The target is an IrrE N-terminal-like domain-containing protein from Chondromyces, or possibly one domain of it.

Target sequence: MLTFTVACGAPPPPCPAGLTADPPRVQRLVAQLAEVPESAAILRRLPRGAPRVCFGRVPVSALTDDGVVLLDTASPDAEAAARLGHLALHAIAGSPAPHPGSPDCDAAVARALTLEARAFALELRLRRALGVTSIRYGFEEAYWQASPEAREPAILAWLTAHPSGGQGVDALGDGYRRRCEGR

Starting minibinder: MIEIIRVERKEHAVIAYLSDGNAIVLLHDPDTDDYWVVNEYGSLDPVKKDGDILTFEYDGQEYIIR

Predicted starting complex, target first:
Amino acid sequence: MLTFTVACGAPPPPCPAGLTADPPRVQRLVAQLAEVPESAAILRRLPRGAPRVCFGRVPVSALTDDGVVLLDTASPDAEAAARLGHLALHAIAGSPAPHPGSPDCDAAVARALTLEARAFALELRLRRALGVTSIRYGFEEAYWQASPEAREPAILAWLTAHPSGGQGVDALGDGYRRRCEGR
Amino acid sequence: MIEIIRVERKEHAVIAYLSDGNAIVLLHDPDTDDYWVVNEYGSLDPVKKDGDILTFEYDGQEYIIR
Repeated sequence: MLTFTVACGAPPPPCPAGLTADPPRVQRLVAQLAEVPESAAILRRLPRGAPRVCFGRVPVSALTDDGVVLLDTASPDAEAAARLGHLALHAIAGSPAPHPGSPDCDAAVARALTLEARAFALELRLRRALGVTSIRYGFEEAYWQASPEAREPAILAWLTAHPSGGQGVDALGDGYRRRCEGR
Repeated sequence: MIEIIRVERKEHAVIAYLSDGNAIVLLHDPDTDDYWVVNEYGSLDPVKKDGDILTFEYDGQEYIIR
């Protein structure tokens, strides 16, 4: 009987130079995420053949333009798992990065930061569900102090007010504006 | 030969523990009863379900969970 198996057999390329695949660690991180219903649902929506997970000594974990989930080797497993959930949401929804040459970069950056706020909100919930007690992000206390409806907007407001970055957070506003402008 | 030596069934996952000390995670959607295996690259591949029997491929080897 013929099946739809054609796409699932093609291996992705190896991790880029200087980065390491760690399949046993990936299985541990995914197992932790699968314990949390919200992230289990997100993981099931990942596109087939993507993302590929690689580890390196990096200051900030990221989703690369090539669809690689790059995790910091030094992160403890619970923090790495929460970050994987954040990056998986980007893999499902598409990269927040604006297309170069967009006609309205103010709007494009606002949309990108909205997507980041949603992904950070997920990451914060996952950190708590996985028992992480440390504070990492400048918006983290404001998030938990807000009412449920105001939580994600609190992250967005913080990201908008800190386009050059802040405690634990890259210069997302400035970076996404540069991308939109083609610089 | 690597074999499954233990299986742990959870609401959102099935974990197959392997004879080499590693594990394979299958993600489970309890609403649709679909399964997806996390492959050796961290991506999702389909799992065939026939009743309670799960069949999937991981790292070029076929596995069966009953």

Every structure and binding outcome described here is a computational prediction, not a measurement.

The first mutant is A13→S + D29→S, made on the starting design as template. Binder A13, on strand 2, grazes target A34, while D29, on strand 3, rests against target R44. The predicted verdict is strongly detrimental. The mutant cannot be placed reliably on the target. Losing a negative charge beside the arginine may matter, but neither replacement is tested alone.

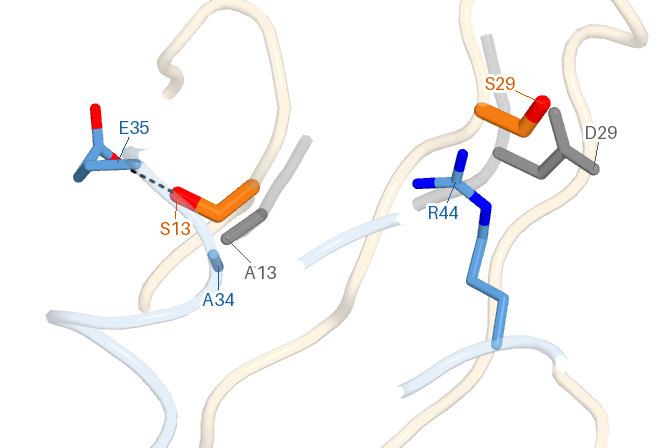
A13→S + D29→S near target A34, E35 and R44, with old side chains in gray, new ones in orange and target residues in blue. Each close-up shows one of several predicted models, with close polar atoms joined by dashes; the text goes by what most predictions agree on, which may be fewer bonds.

P30→D replaces a binder loop proline that brushes target R44. Binding is predicted to be far worse than the template's, and no dependable binding mode emerges. Although aspartate could in principle pair with the arginine, proline's rigidity may be needed to shape this loop.

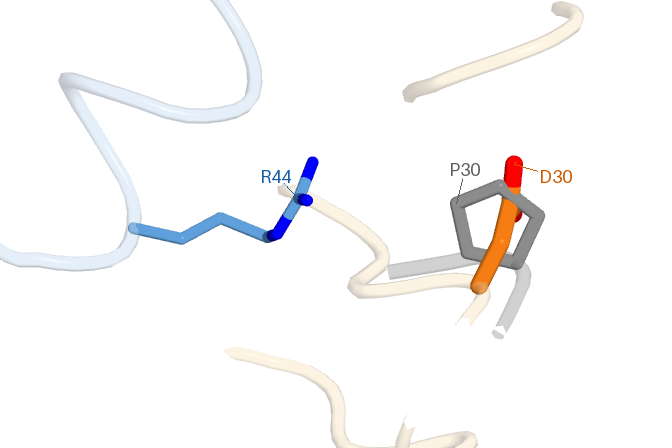
P30→D laid onto the template's pose, beside target R44.

D45→I alters a residue on binder strand 5 that has no lasting contact with the target. The prediction is a large regression, with the binder's placement left uncertain. The contacts do not explain this loss.

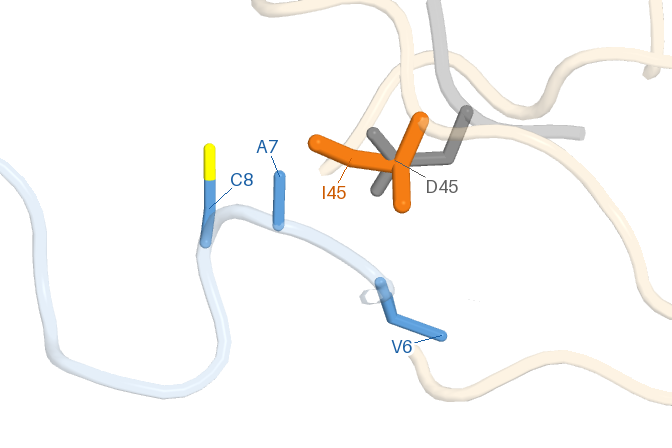
D45→I, with target V6, A7 and C8.

Y58→L shrinks a tyrosine on binder strand 7 that lightly touches target P23 and Q27. This greatly weakens the predicted interaction, and the model settles on no trustworthy complex. With so little direct contact at stake, the ring may serve mainly to support the binder's own fold.

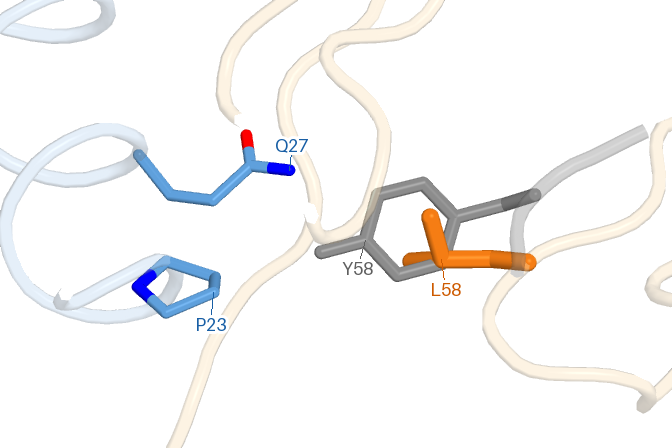
Y58→L near target P23 and Q27.

In H12→Y + S43→G, the binder's loop histidine lies against target P37 and A40. Its strand 5 serine contacts target G49 and A50 and hydrogen-bonds to the backbone of P51. The modelled verdict is beneficial, and this mutant becomes the template. Y12 keeps both contacts and reaches target R44 too, while G43 makes a backbone-to-backbone hydrogen bond with P51. A larger ring may cover the helix better, and glycine may let the two backbones approach, but the credit cannot be divided.

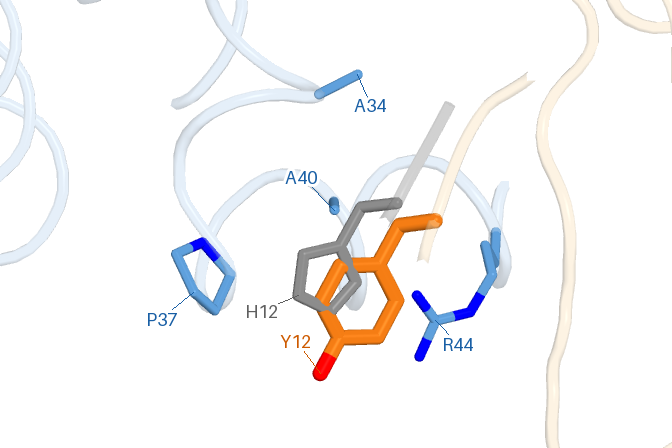
H12→Y, with target A34, P37, A40 and R44.

A23→F enlarges a residue on binder strand 3 that only skims target Q27. Against the template, its computed binding is far better, so the replacement is carried forward. F23 lies across target Q27, R28 and A31. The ring probably buries a patch of helix that alanine cannot reach, formed by A31 and the nonpolar stems of the two longer side chains.

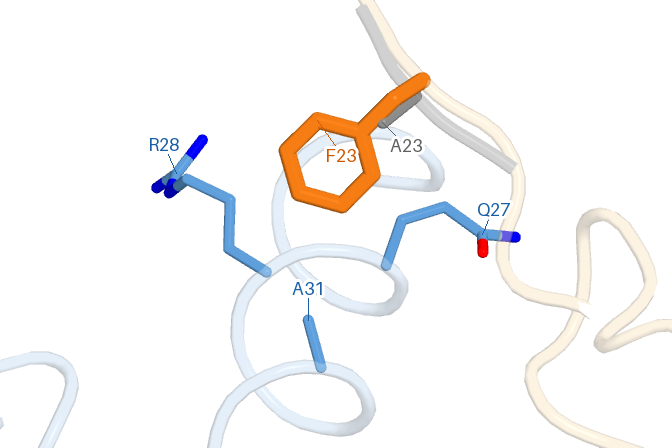
A23→F, with target Q27, R28 and A31.

I64→V trims a residue on binder strand 8 that makes no persistent target contact. The prediction shows essentially no change, and the template keeps I64. Valine also stays clear of the target, and the fold apparently tolerates one less carbon here.

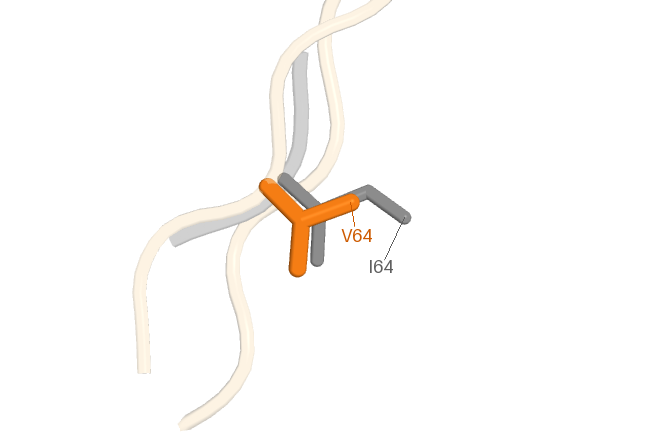
I64→V, with no target residue close enough to be drawn.

V25→I adds a carbon on binder strand 3, where valine sits against target Q27 and A31 and hydrogen-bonds to Q27 through its backbone. The predicted interaction is much weaker. I25 retains all of this and adds target V30, so lost contacts are not the explanation. The space may already be full, leaving the extra bulk to strain the fit against the helix.

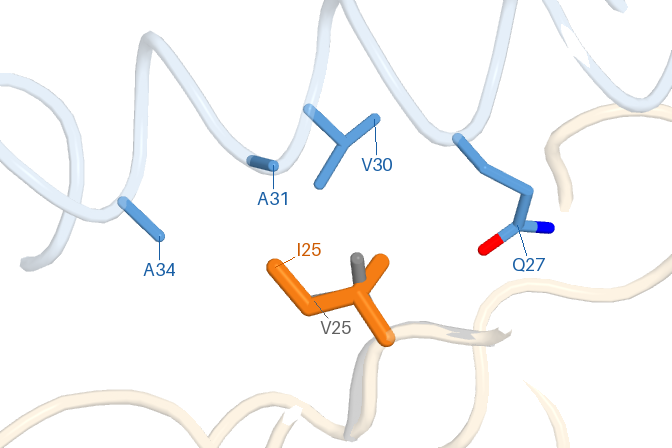
V25→I, with target Q27, V30, A31 and A34.

Y41→K + D52→S changes two binder loop residues. Y41 leans on target P12 and shares a backbone hydrogen bond with target V53, whereas D52 has no regular contact. The predicted effect is detrimental. K41 keeps the backbone bond but loses P12, and S52 remains off the interface. Aromatic rings pack well against proline, so losing the tyrosine is the likelier cause, though this pair does not isolate it.

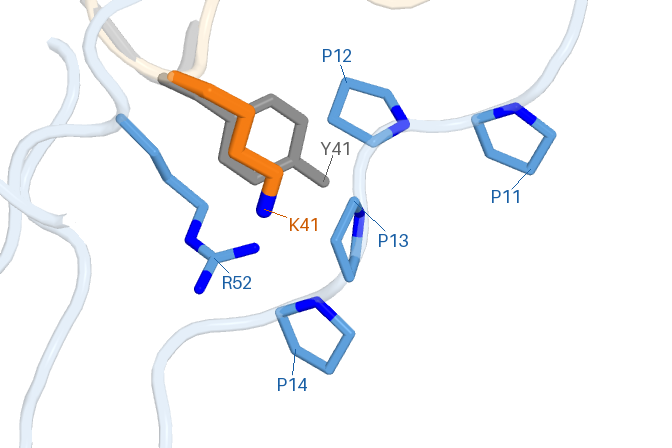
Y41→K, with target P11 to P14 and R52.

Y41→E puts an acid in place of the same tyrosine, with its P12 contact and backbone bond to V53. Modelled binding is worse than the template's. Again the backbone bond survives and the P12 contact disappears. As a lone replacement, this is more direct evidence that the ring contributes something a flexible, charged side chain does not.

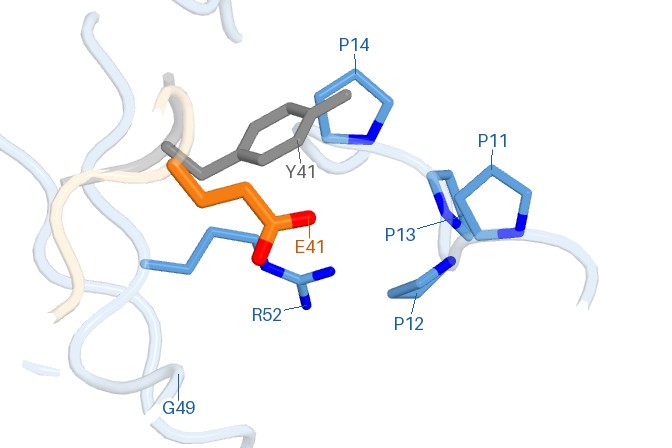
Y41→E, with target P11 to P14, G49 and R52.

E11→K + Y41→K reverses the charge of a binder loop residue with no stable target contact and also replaces the tyrosine that lies on target P12. The computed result is a regression. K11 finds no partner, and K41 holds only the backbone bond to V53. The missing proline contact is again a plausible cause, although K11 may contribute.

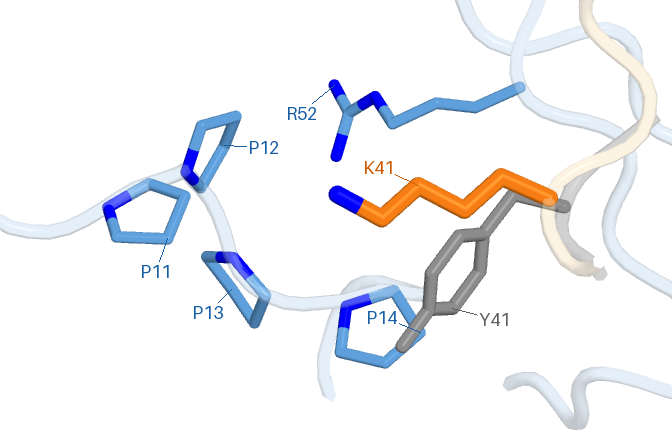
Y41→K in the mutant with E11→K, near target P11 to P14 and R52.

K10→Y replaces a binder loop lysine that lies against target E35 and forms a salt bridge with it. The interaction is predicted to weaken sharply. Y10 makes no sustained contact with the target. A neutral ring cannot supply the charge pairing, which probably anchors this loop to the helix.

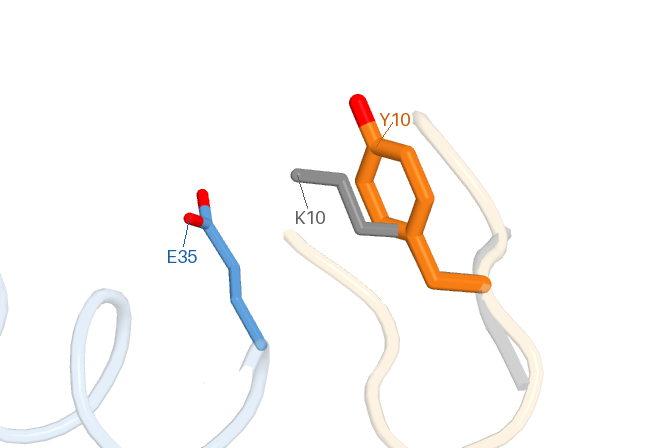
K10→Y beside target E35.

E40→K reverses the charge of a binder loop residue resting on target P23. The predicted effect is inconsequential, and E40 stays in the template. K40 rests on P23 as well, suggesting that the contact uses the hydrocarbon stem both side chains share, whatever charge is at the tip.

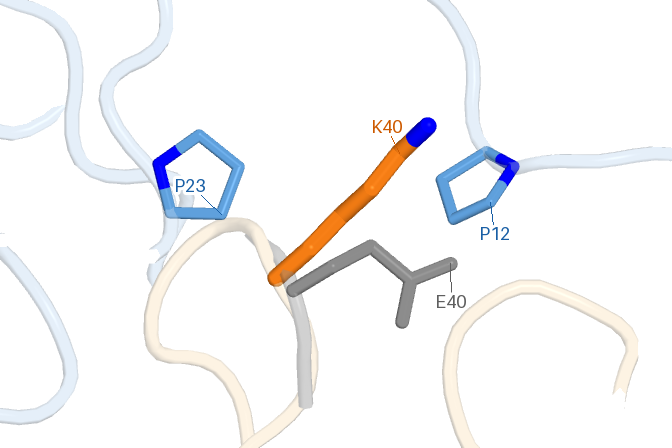
E40→K, with target P12 and P23.

I15→L + Y41→K combines a replacement on binder strand 2, where I15 has no consistent target contact, with removal of the tyrosine on target P12. Computed binding is about equivalent to the template's, and neither replacement is kept. L15 just reaches target A31, while K41 again lacks P12 and keeps the V53 bond. Given the other mutants at position 41, leucine may be offsetting a loss, but it is not tested alone and its slight contact is thin evidence.

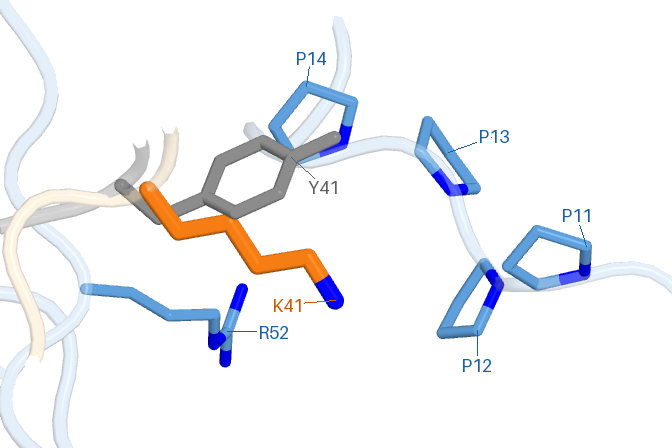
Y41→K in the mutant with I15→L, near target P11 to P14 and R52.

L44→W enlarges a residue on binder strand 5 that, in the template, contacts target L46 and has a backbone hydrogen bond with target G49. The prediction is a large regression. W44 touches target L43 and L46, but the bond to G49 is gone. The bulky ring probably pushes the binder strand away from the target loop.

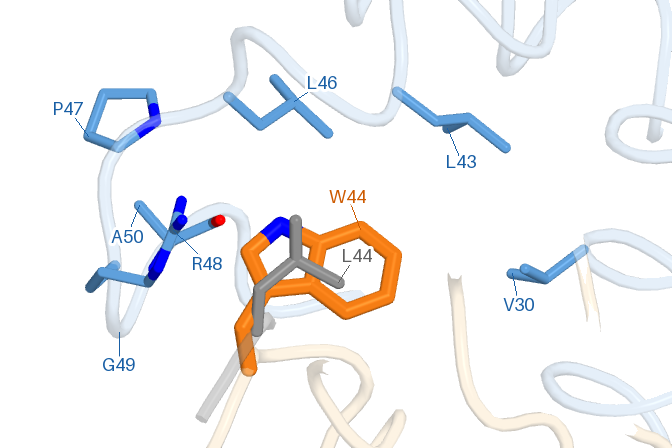
L44→W, with target V30, L43 and L46 to A50.

The best design overall carries H12→Y + A23→F + S43→G. It is predicted to bind far better than the starting design, and its interface is modelled with confidence.

Final minibinder: MIEIIRVERKEYAVIAYLSDGNFIVLLHDPDTDDYWVVNEYGGLDPVKKDGDILTFEYDGQEYIIR

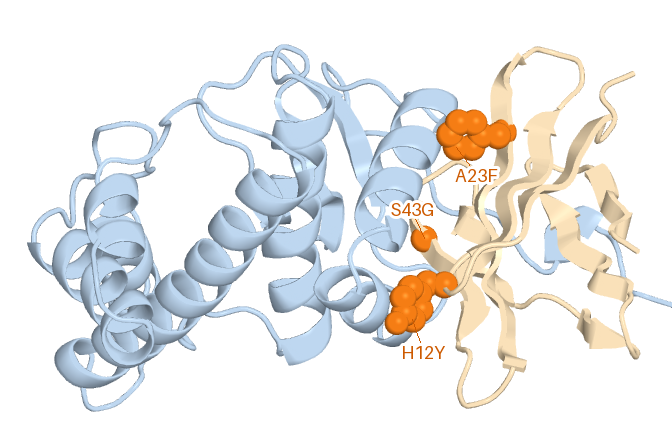
The whole final complex, with the target in pale blue, the binder in pale orange and side chains that differ from the start as orange spheres.

The predictions favor a binder that covers the target helix around Q27 to A31 with well-fitted nonpolar side chains. That means an aromatic ring at binder position 23, the clearest single gain, and valine rather than isoleucine at 25. Binder V25 and V38 both hydrogen-bond to target Q27 through their backbones. Further along the target, the models favor a positive charge at binder position 10 for E35. In the final design, binder Y12 covers P37 and A40, L27 contacts L43, and D29 forms a salt bridge with R44, though none of these three is tested alone.

The other side of the modelled interface relies on backbone pairing, joining binder Y41 to target V53, G43 to P51 and L44 to G49. Here the predictions favor tyrosine at 41 to pack on target P12, glycine at 43 (tested only with Y12), and leucine at 44.

They argue against extra bulk at binder positions 25 and 44, losing the charge at 10, and, in most mutants, a charged residue at 41. Binder P30, D45 and Y58 are also best kept, since the replacements tried are predicted to be very costly despite little or no direct contact. Lysine at 40 and valine at 64 are tolerated without predicted gain.